A phenylalanine on one of the target's strands marks this site, with a lysine and an aspartate close by in the chain. The target is a DUF306 domain-containing protein from Pseudoalteromonas, and the binder is a three-helix minibinder of 69 residues. Nobody has measured binding here: every structure and outcome comes from computational prediction.

Target sequence: MKYLTLALLAIAFTSAHAVATPSNKSRFIPLLKTKLGAYEVVSANSALCVNSQLSFVNPDNEDAGFTLGEQIIFDSLHNGTQTVKKPDFCFVTSSLKYKSDGIENGLRMSRCENPANEKTISQSIYFLANDTLKYTLSQPSVACTFKKVPDSQ

Starting binder: SDEAERRFFRGARWILFFFFLQLLSGAKPSDRQIATLRRIAEELSRHGSAEARSLLRIARFQLREAEAQ

Predicted starting complex, target first:
């Protein structure tokens, strides 16, 4: 009886520790929540790099993705690889990699109405030290560095 | 309904994301694609939420860029 009670506590304790290992997505979403707000450009190689708000598209459905300003879009926070057929455009394949300090989105556009749109590109957001955010795009080559503006009180 | 609204916003995000990628490539959008973007912008303009206003700004920017090409 006493050893069975100790074993049940140990199993529950061990099970809680084992089950509590979060997925990379589950670690990324809380990280993103701490980084929301206004960002000012501190380094740019492109006109795409403008002062921007980092925000969820829909705070009540985090899988709907997020935006940085009015142009940079991460349109979904899915797991792994997703392909979406968009009428009149392309098949878009999106592969998300959730990192401890950011997110990478590999994109392949295929079977496009305009063949010039068929390509493979990537975009990423990384959260760096000192309230810094780095956005990159592979094609065209874009690198934006931002500094978070402190929230007003 | 809430499901129809979620489906609309998901569709709008996909179209805006593709237009973002297409404009970066320099490819000229088709008349059908521009008409689709215009319809999405009109629907967003009738929706009063902060999300709809944010997406509408993106859609209007993309329409200006598409028409300038």
């Amino acid at each position: 009886m006493k050893y069975l009670t100790l074993a049940l506590l140990a199993i529950a304790f061990t099970s809680a520790h084992a089950v509590a290992t979060p997925s990379n997505k589950s670690r990324f979403i809380p990280l993103l929540k701490t980084k929301l707000g206004a960002y000012e450009v501190v380094s740019a190689n492109s006109a795409l790099c403008v002062n921007s708000q980092l925000s969820f598209v829909n705070p009540d459905n985090e899988d709907a993705g997020f935006t940085l300003g009015e142009q940079i879009i991460f349109d979904s926070l899915h797991n792994g690889t997703q392909t979406v057929k968009k009428p009149d455009f392309c098949f878009v394949t999106s592969s998300l990699k959730y990192k401890s300090d950011g997110i990478e989105n590999g994109l392949r556009m295929s079977r496009c109405e305009n063949p010039a749109n068929e390509k493979t590109i990537s975009q990423s957001i990384y959260f760096l030290a000192n309230d810094t955010l780095k956005y990159t795009l592979s094609q065209p080559s874009v690198a934006c560095t931002f500094k978070k503006v402190p929230d007003s009180q | 309904s809430d499901e129809a609204e979620r489906r609309f916003f998901r569709g709008a995000r996909w179209i805006l994301f593709f237009f973002f990628l297409q404009l970066l490539s320099g490819a000229k959008p088709s008349d059908r694609q521009i008409a689709t973007l215009r319809r999405i912008a009109e629907e967003l303009s009738r929706h009063g939420s902060a999300e709809a206003r944010s997406l509408l700004r993106i859609a209007r920017f993309q329409l200006r860029e598409a028409e300038a090409q």

Every replacement is in the binder. Each mutant is compared with the working design, the best sequence up to that point.

## Positions 13 and 24

Problem: What does R13->E + L24->E do to helix 1's grip on the target?

Solution: The pair is predicted to weaken binding greatly. Originally, R13 hydrogen-bonds to the backbone of target A64, and L24 rests against target L137 and P140. The mutant cannot be placed reliably. Charge reversal or a carboxylate beside nonpolar residues could be responsible.

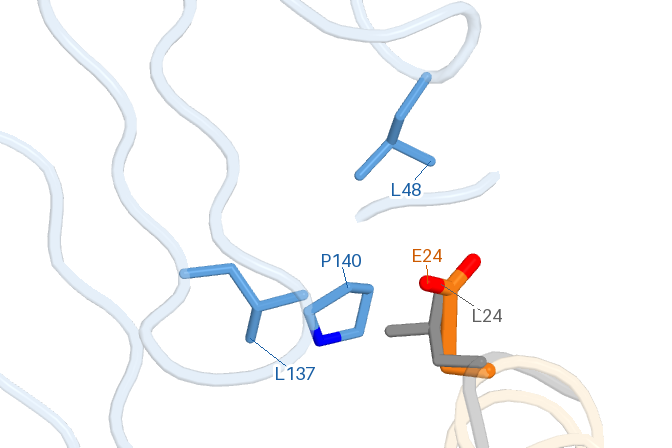
L24->E overlaid on the earlier pose, with the old side chain gray, the new one orange and target L48, L137 and P140 blue. Each close-up shows one of several predicted models, with close polar atoms joined by dashes; the discussion ignores those that don't recur across predictions.

## Position 22

Problem: Does Q22->E, turning a helix 1 amide into an acid, matter?

Solution: The mutant is about level by the score, and Q22 stays. Both side chains hydrogen-bond to target N117, which may explain the tolerance, although glutamate loses the packing there.

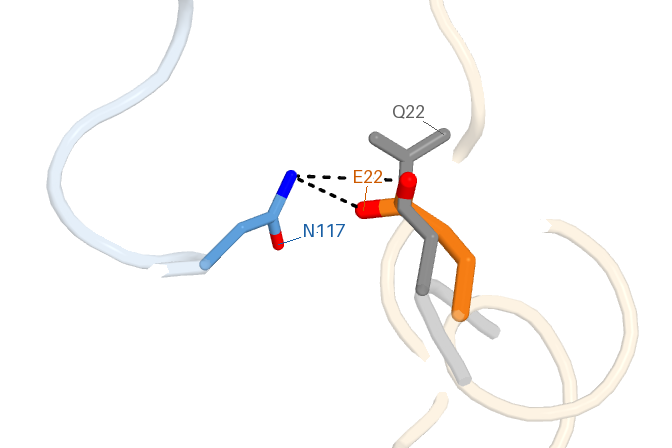
Q22->E beside target N117.

## Glutamine at 61

Problem: How does F61->Q fare on helix 3?

Solution: Predicted binding is essentially unchanged, so F61 remains. The ring lies against target Q71, which glutamine only grazes. Binder L21 meanwhile trades target L107 and M109 for I121.

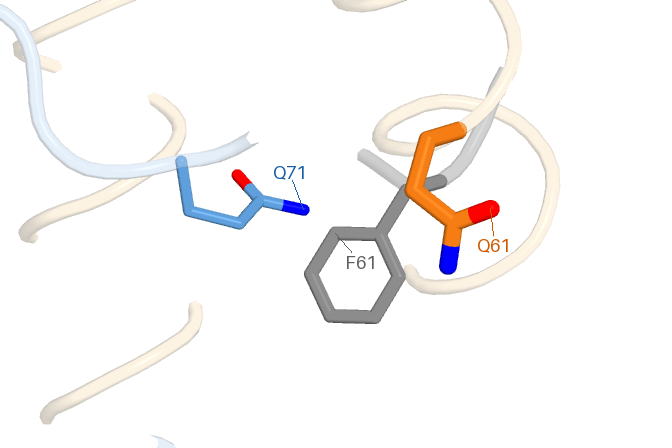
F61->Q beside target Q71.

## Position 15

Problem: What follows from I15->P, in the middle of helix 1?

Solution: It is inferior by the score. I15 leans on target K86 and F89, whereas the mutant's placement is uncertain. Proline lacks a backbone amide hydrogen and probably disturbs the helix here.

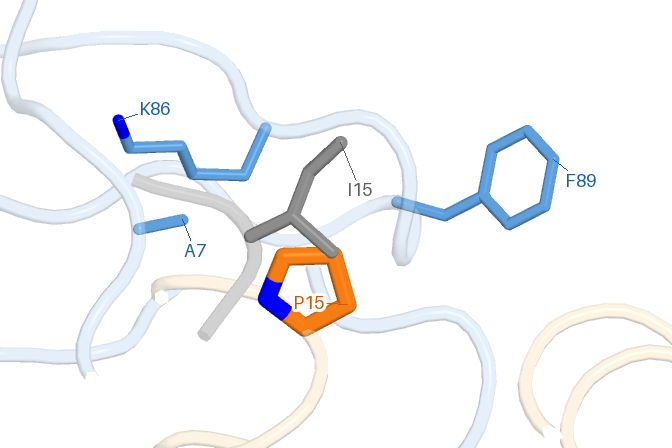
I15->P with target K86 and F89.

## Position 14

Problem: What happens when W14->D puts a small acid on helix 1?

Solution: This is predicted to strengthen binding, and D14 joins the working design. Tryptophan touches target V84; aspartate forms a salt bridge with target K86, despite the like charge of nearby target D75. Binder L16 and I58 also reach target I72, and binder Q62 hydrogen-bonds to target Q71, so the benefit may extend beyond charge pairing.

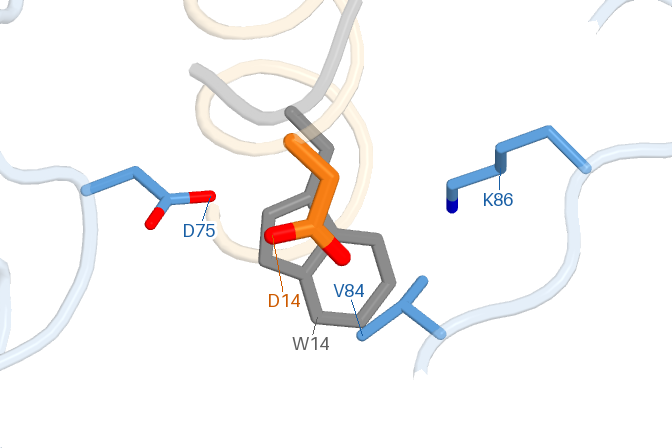
W14->D among target D75, V84 and K86.

## Serine at 61

Problem: How does helix 3 respond to F61->S?

Solution: The score rates this mutant inferior. The ring now covers target E70 and Q71, while serine scarcely reaches E70. Since glutamine is tolerated in the starting design, side-chain length may matter more than aromaticity.

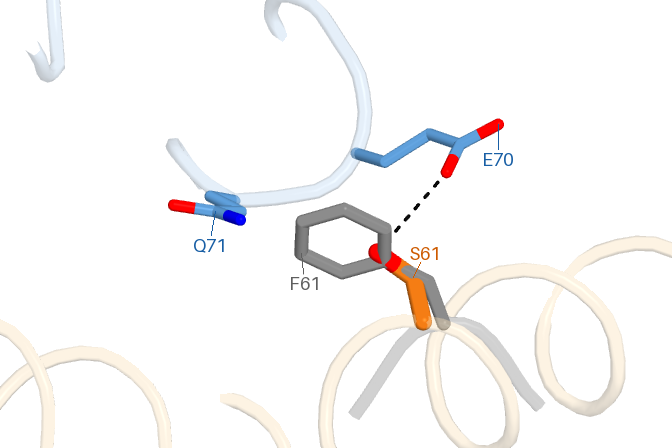
F61->S near target E70 and Q71.

## Position 54

Problem: What comes of lengthening a polar side chain on helix 3 with S54->Q?

Solution: The mutant is far superior by the score, and Q54 is carried forward. Serine only brushes target V57, while glutamine settles against it, suggesting that the extra reach helps. Elsewhere, binder T36 meets target F89, and binder D14 loses its salt bridge.

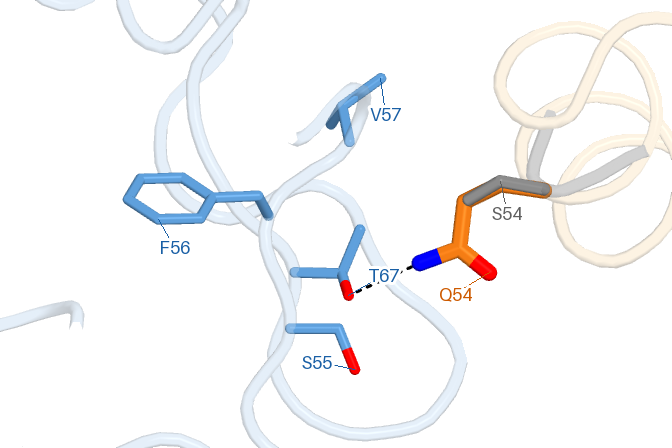
S54->Q with target S55, F56, V57 and T67.

## Position 18

Problem: How does F18->M, a flexible chain in place of a ring, fare on helix 1?

Solution: It is predicted to weaken binding. Phenylalanine contacts target F89 and C90; methionine keeps only F89. Binder F19 and Q33 also stop packing against target F89, so this cluster seems to loosen, even though D14's salt bridge returns.

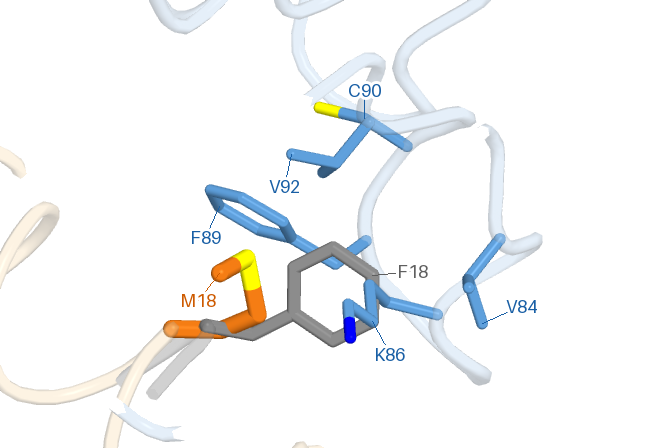
F18->M near target F89, C90 and V92.

## Positions 13 and 19

Problem: What is the effect of R13->H + F19->L, both on helix 1?

Solution: The result is far inferior by the score. Histidine keeps arginine's hydrogen bond to the target's A64 backbone and its contacts with V57 and I72, but packs against D75 instead of A64. Leucine loses F19's contact with target F89, as does binder T36. Reduced coverage of that ring is a plausible cause, though neither replacement is tested alone.

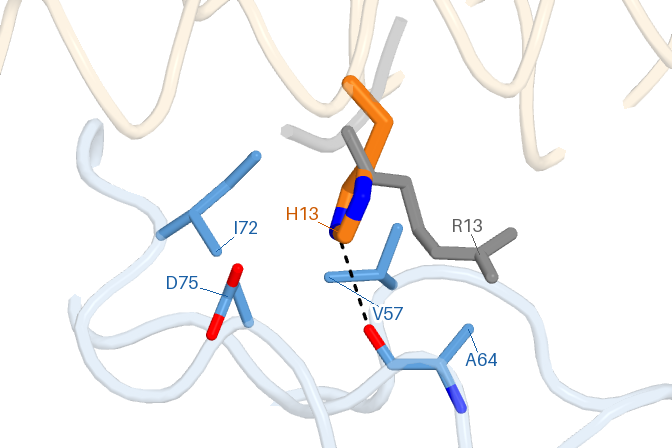
R13->H among target V57, A64, I72 and D75.

## Tyrosine at 16

Problem: What does L16->Y change on helix 1?

Solution: Binding is predicted to weaken sharply. Leucine sits against target I72, which tyrosine hardly touches, and binder R13 loses its hold on target A64. The larger ring may fit poorly and shift this part of the helix.

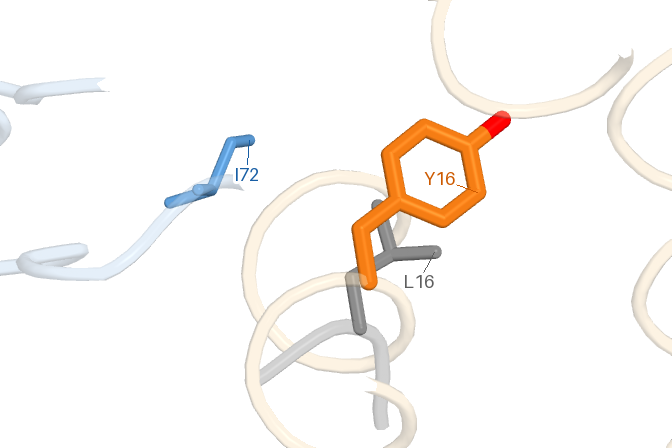
L16->Y beside target I72.

## Position 24

Problem: How does L24->P fare near the end of helix 1?

Solution: By the score, it is far inferior. Leucine lies against target L137 and P140, but the mutant has no dependable pose. Any explanation is uncertain, though proline may reshape the helix end in a way this particular sequence cannot accommodate.

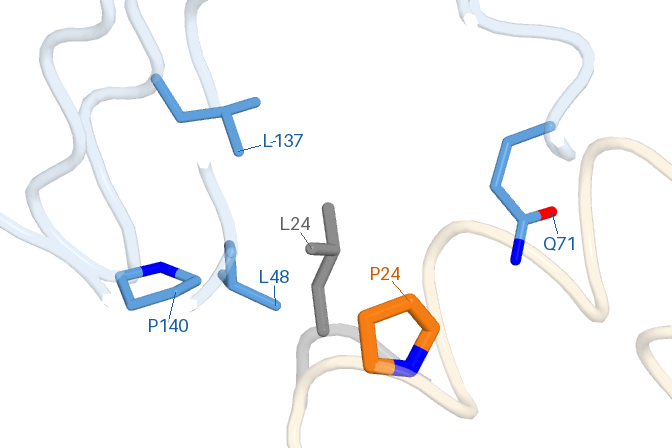
L24->P overlaid on the earlier pose, with target L48, Q71, L137 and P140.

## Positions 18 and 24

Problem: What do F18->M + L24->P do together?

Solution: The pair is superior by the score, and both enter the working design. M18 retains target F89 and gives up C90, while P24 retains target P140 and exchanges L137 for L48. Binder D14 regains its salt bridge and binder F20 meets target I72, although R13 loses its hydrogen bond to the target backbone.

Each replacement alone is inferior in the same background, so the benefit belongs to the combination. Perhaps flexible methionine lets the helix settle where proline can fit.

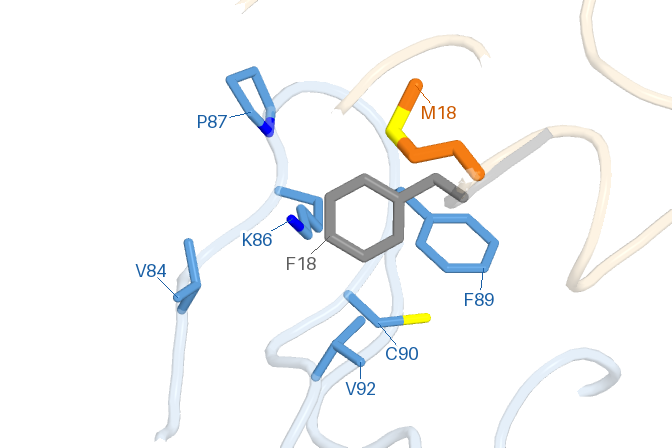
F18->M in the paired mutant, near target K86, F89, C90 and V92.

## Position 33

Problem: On helix 2, what does Q33->R do beside target D88?

Solution: It is predicted to weaken binding greatly. Glutamine hydrogen-bonds to the backbone of target D88; with arginine, no trustworthy placement emerges. A backbone bond depends on geometry, and a longer side chain may miss it despite the attractive charge.

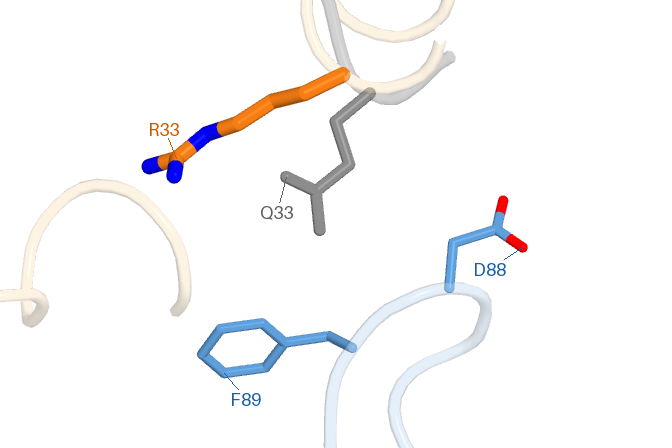
Q33->R overlaid on the earlier pose, with target D88 and F89.

## Arginine at 16

Problem: What happens when L16->R adds a charge to helix 1?

Solution: This mutant is far inferior by the score. Leucine now only skims target I73, while arginine presses against it, so the contacts do not explain the loss. Partly burying a charge may be costly.

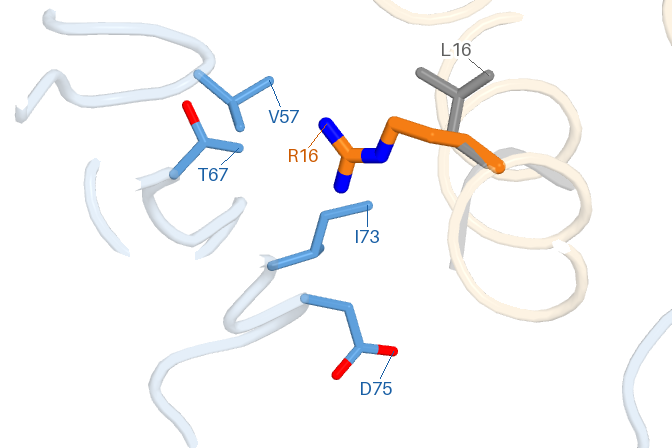
L16->R among target V57, T67, I73 and D75.

## Position 58

Problem: Does moving a side-chain branch with I58->L matter on helix 3?

Solution: The replacement is predicted to weaken binding. Both isomers contact target T67 and E70, and leucine adds target I73. The contacts offer no clear reason for the decline.

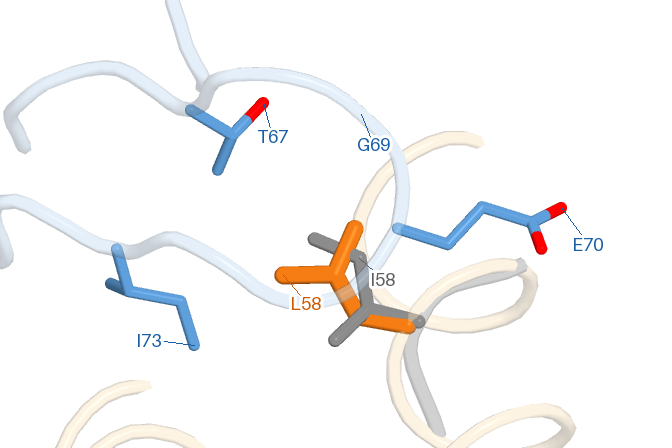
I58->L with target T67, G69, E70 and I73.

## Positions 21 and 57

Problem: How does L21->F + R57->K, on helices 1 and 3, fare?

Solution: The score finds it far inferior. L21 nestles among target F89, V92 and M109; phenylalanine keeps M109 but otherwise meets target L107 and I121. At binder position 57, either residue merely grazes target E70. The rearrangement at 21 is the likelier cause, but it is not isolated.

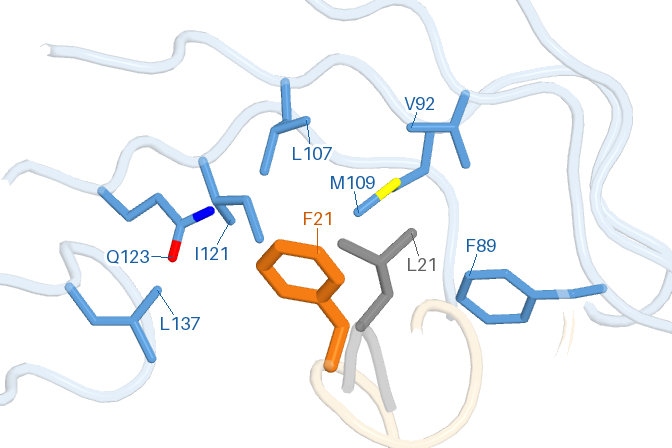
L21->F among target F89, V92, L107, M109 and I121.

## Positions 14 and 30

Problem: What follows from D14->S + S30->T, in helix 1 and the next loop?

Solution: The pair is predicted to weaken binding substantially. Serine still touches target K86 but cannot form aspartate's salt bridge, and neither residue at 30 has a lasting target contact. Binder F20 also loses target Q123, and binder L21 loses target F89 and V92. The missing charge may matter, though an effect through the loop remains possible.

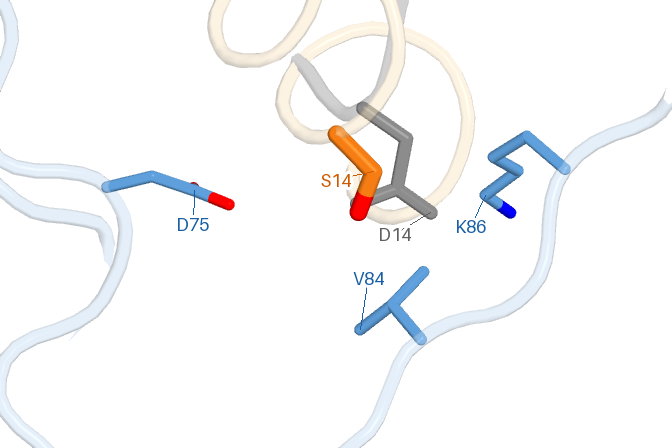
D14->S among target D75, V84 and K86.

## Position 55

Problem: What does L55->T do on helix 3?

Solution: It proves far inferior by the score. Leucine makes a nonpolar contact with target V57, while the mutant's position on the target is unresolved. Threonine is shorter, more polar and less suited to helices, any of which could contribute.

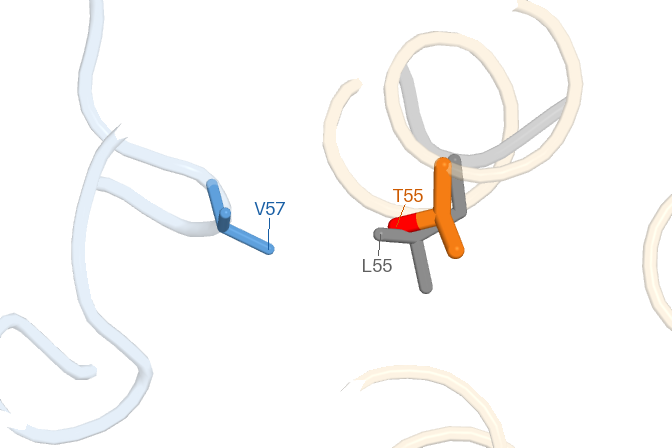
L55->T overlaid on the earlier pose, beside target V57.

## Position 27

Problem: What does A27->V do in the loop after helix 1?

Solution: Predicted binding stays about the same, and A27 is retained. Alanine lightly touches target N117; valine rests on target A116, and binder Q22 gains a hydrogen bond to target N117. These additions apparently bring little net benefit.

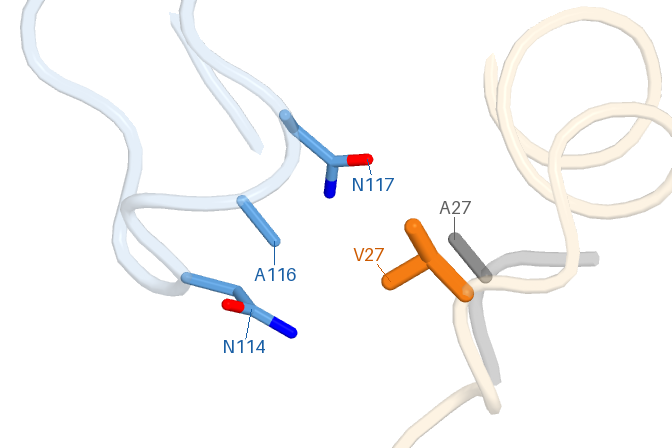
A27->V near target N114, A116 and N117.

## What the target wants

The best design carries W14->D + F18->M + L24->P + S54->Q. It is far superior to the start by the score, and its interface is predicted with confidence.

Final binder: SDEAERRFFRGARDILFMFFLQLPSGAKPSDRQIATLRRIAEELSRHGSAEARQLLRIARFQLREAEAQ

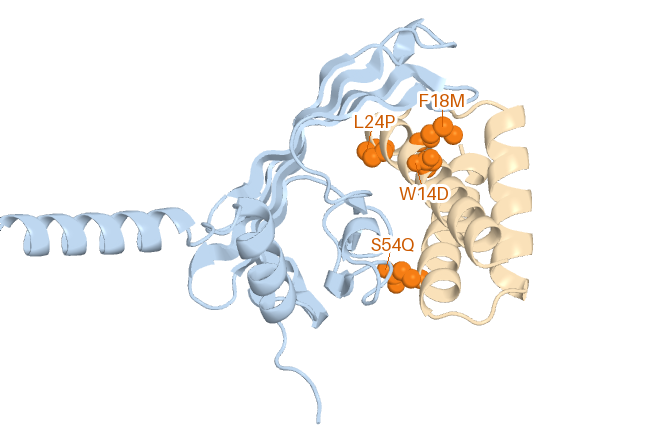
The final complex, with the target pale blue, the binder pale orange and the replaced side chains as orange spheres.

The predictions favor a largely nonpolar face on helix 1. Binder F17 and F20 cover the region around target I73, M18 and L21 meet target F89, and P24 lies against target L48 and P140. Methionine at 18 and proline at 24 are favored only together.

Around that face, they favor aspartate at binder position 14, facing target K86, and glutamine at 33, bonded to the backbone of target D88. Binder R32 pairs with target D88 and E113, though it is never varied. On helix 3, glutamine at 54 gives the largest predicted gain and ends up hydrogen-bonded to target S55 and T67. Nearby, the preferences are leucine at 55, isoleucine at 58 and a side chain longer than serine at 61.

The predictions argue against proline at binder position 15, tyrosine or arginine at 16, arginine at 33 and threonine at 55. The paired mutants also suggest keeping R13, F19 and L21, although their individual contributions remain unknown.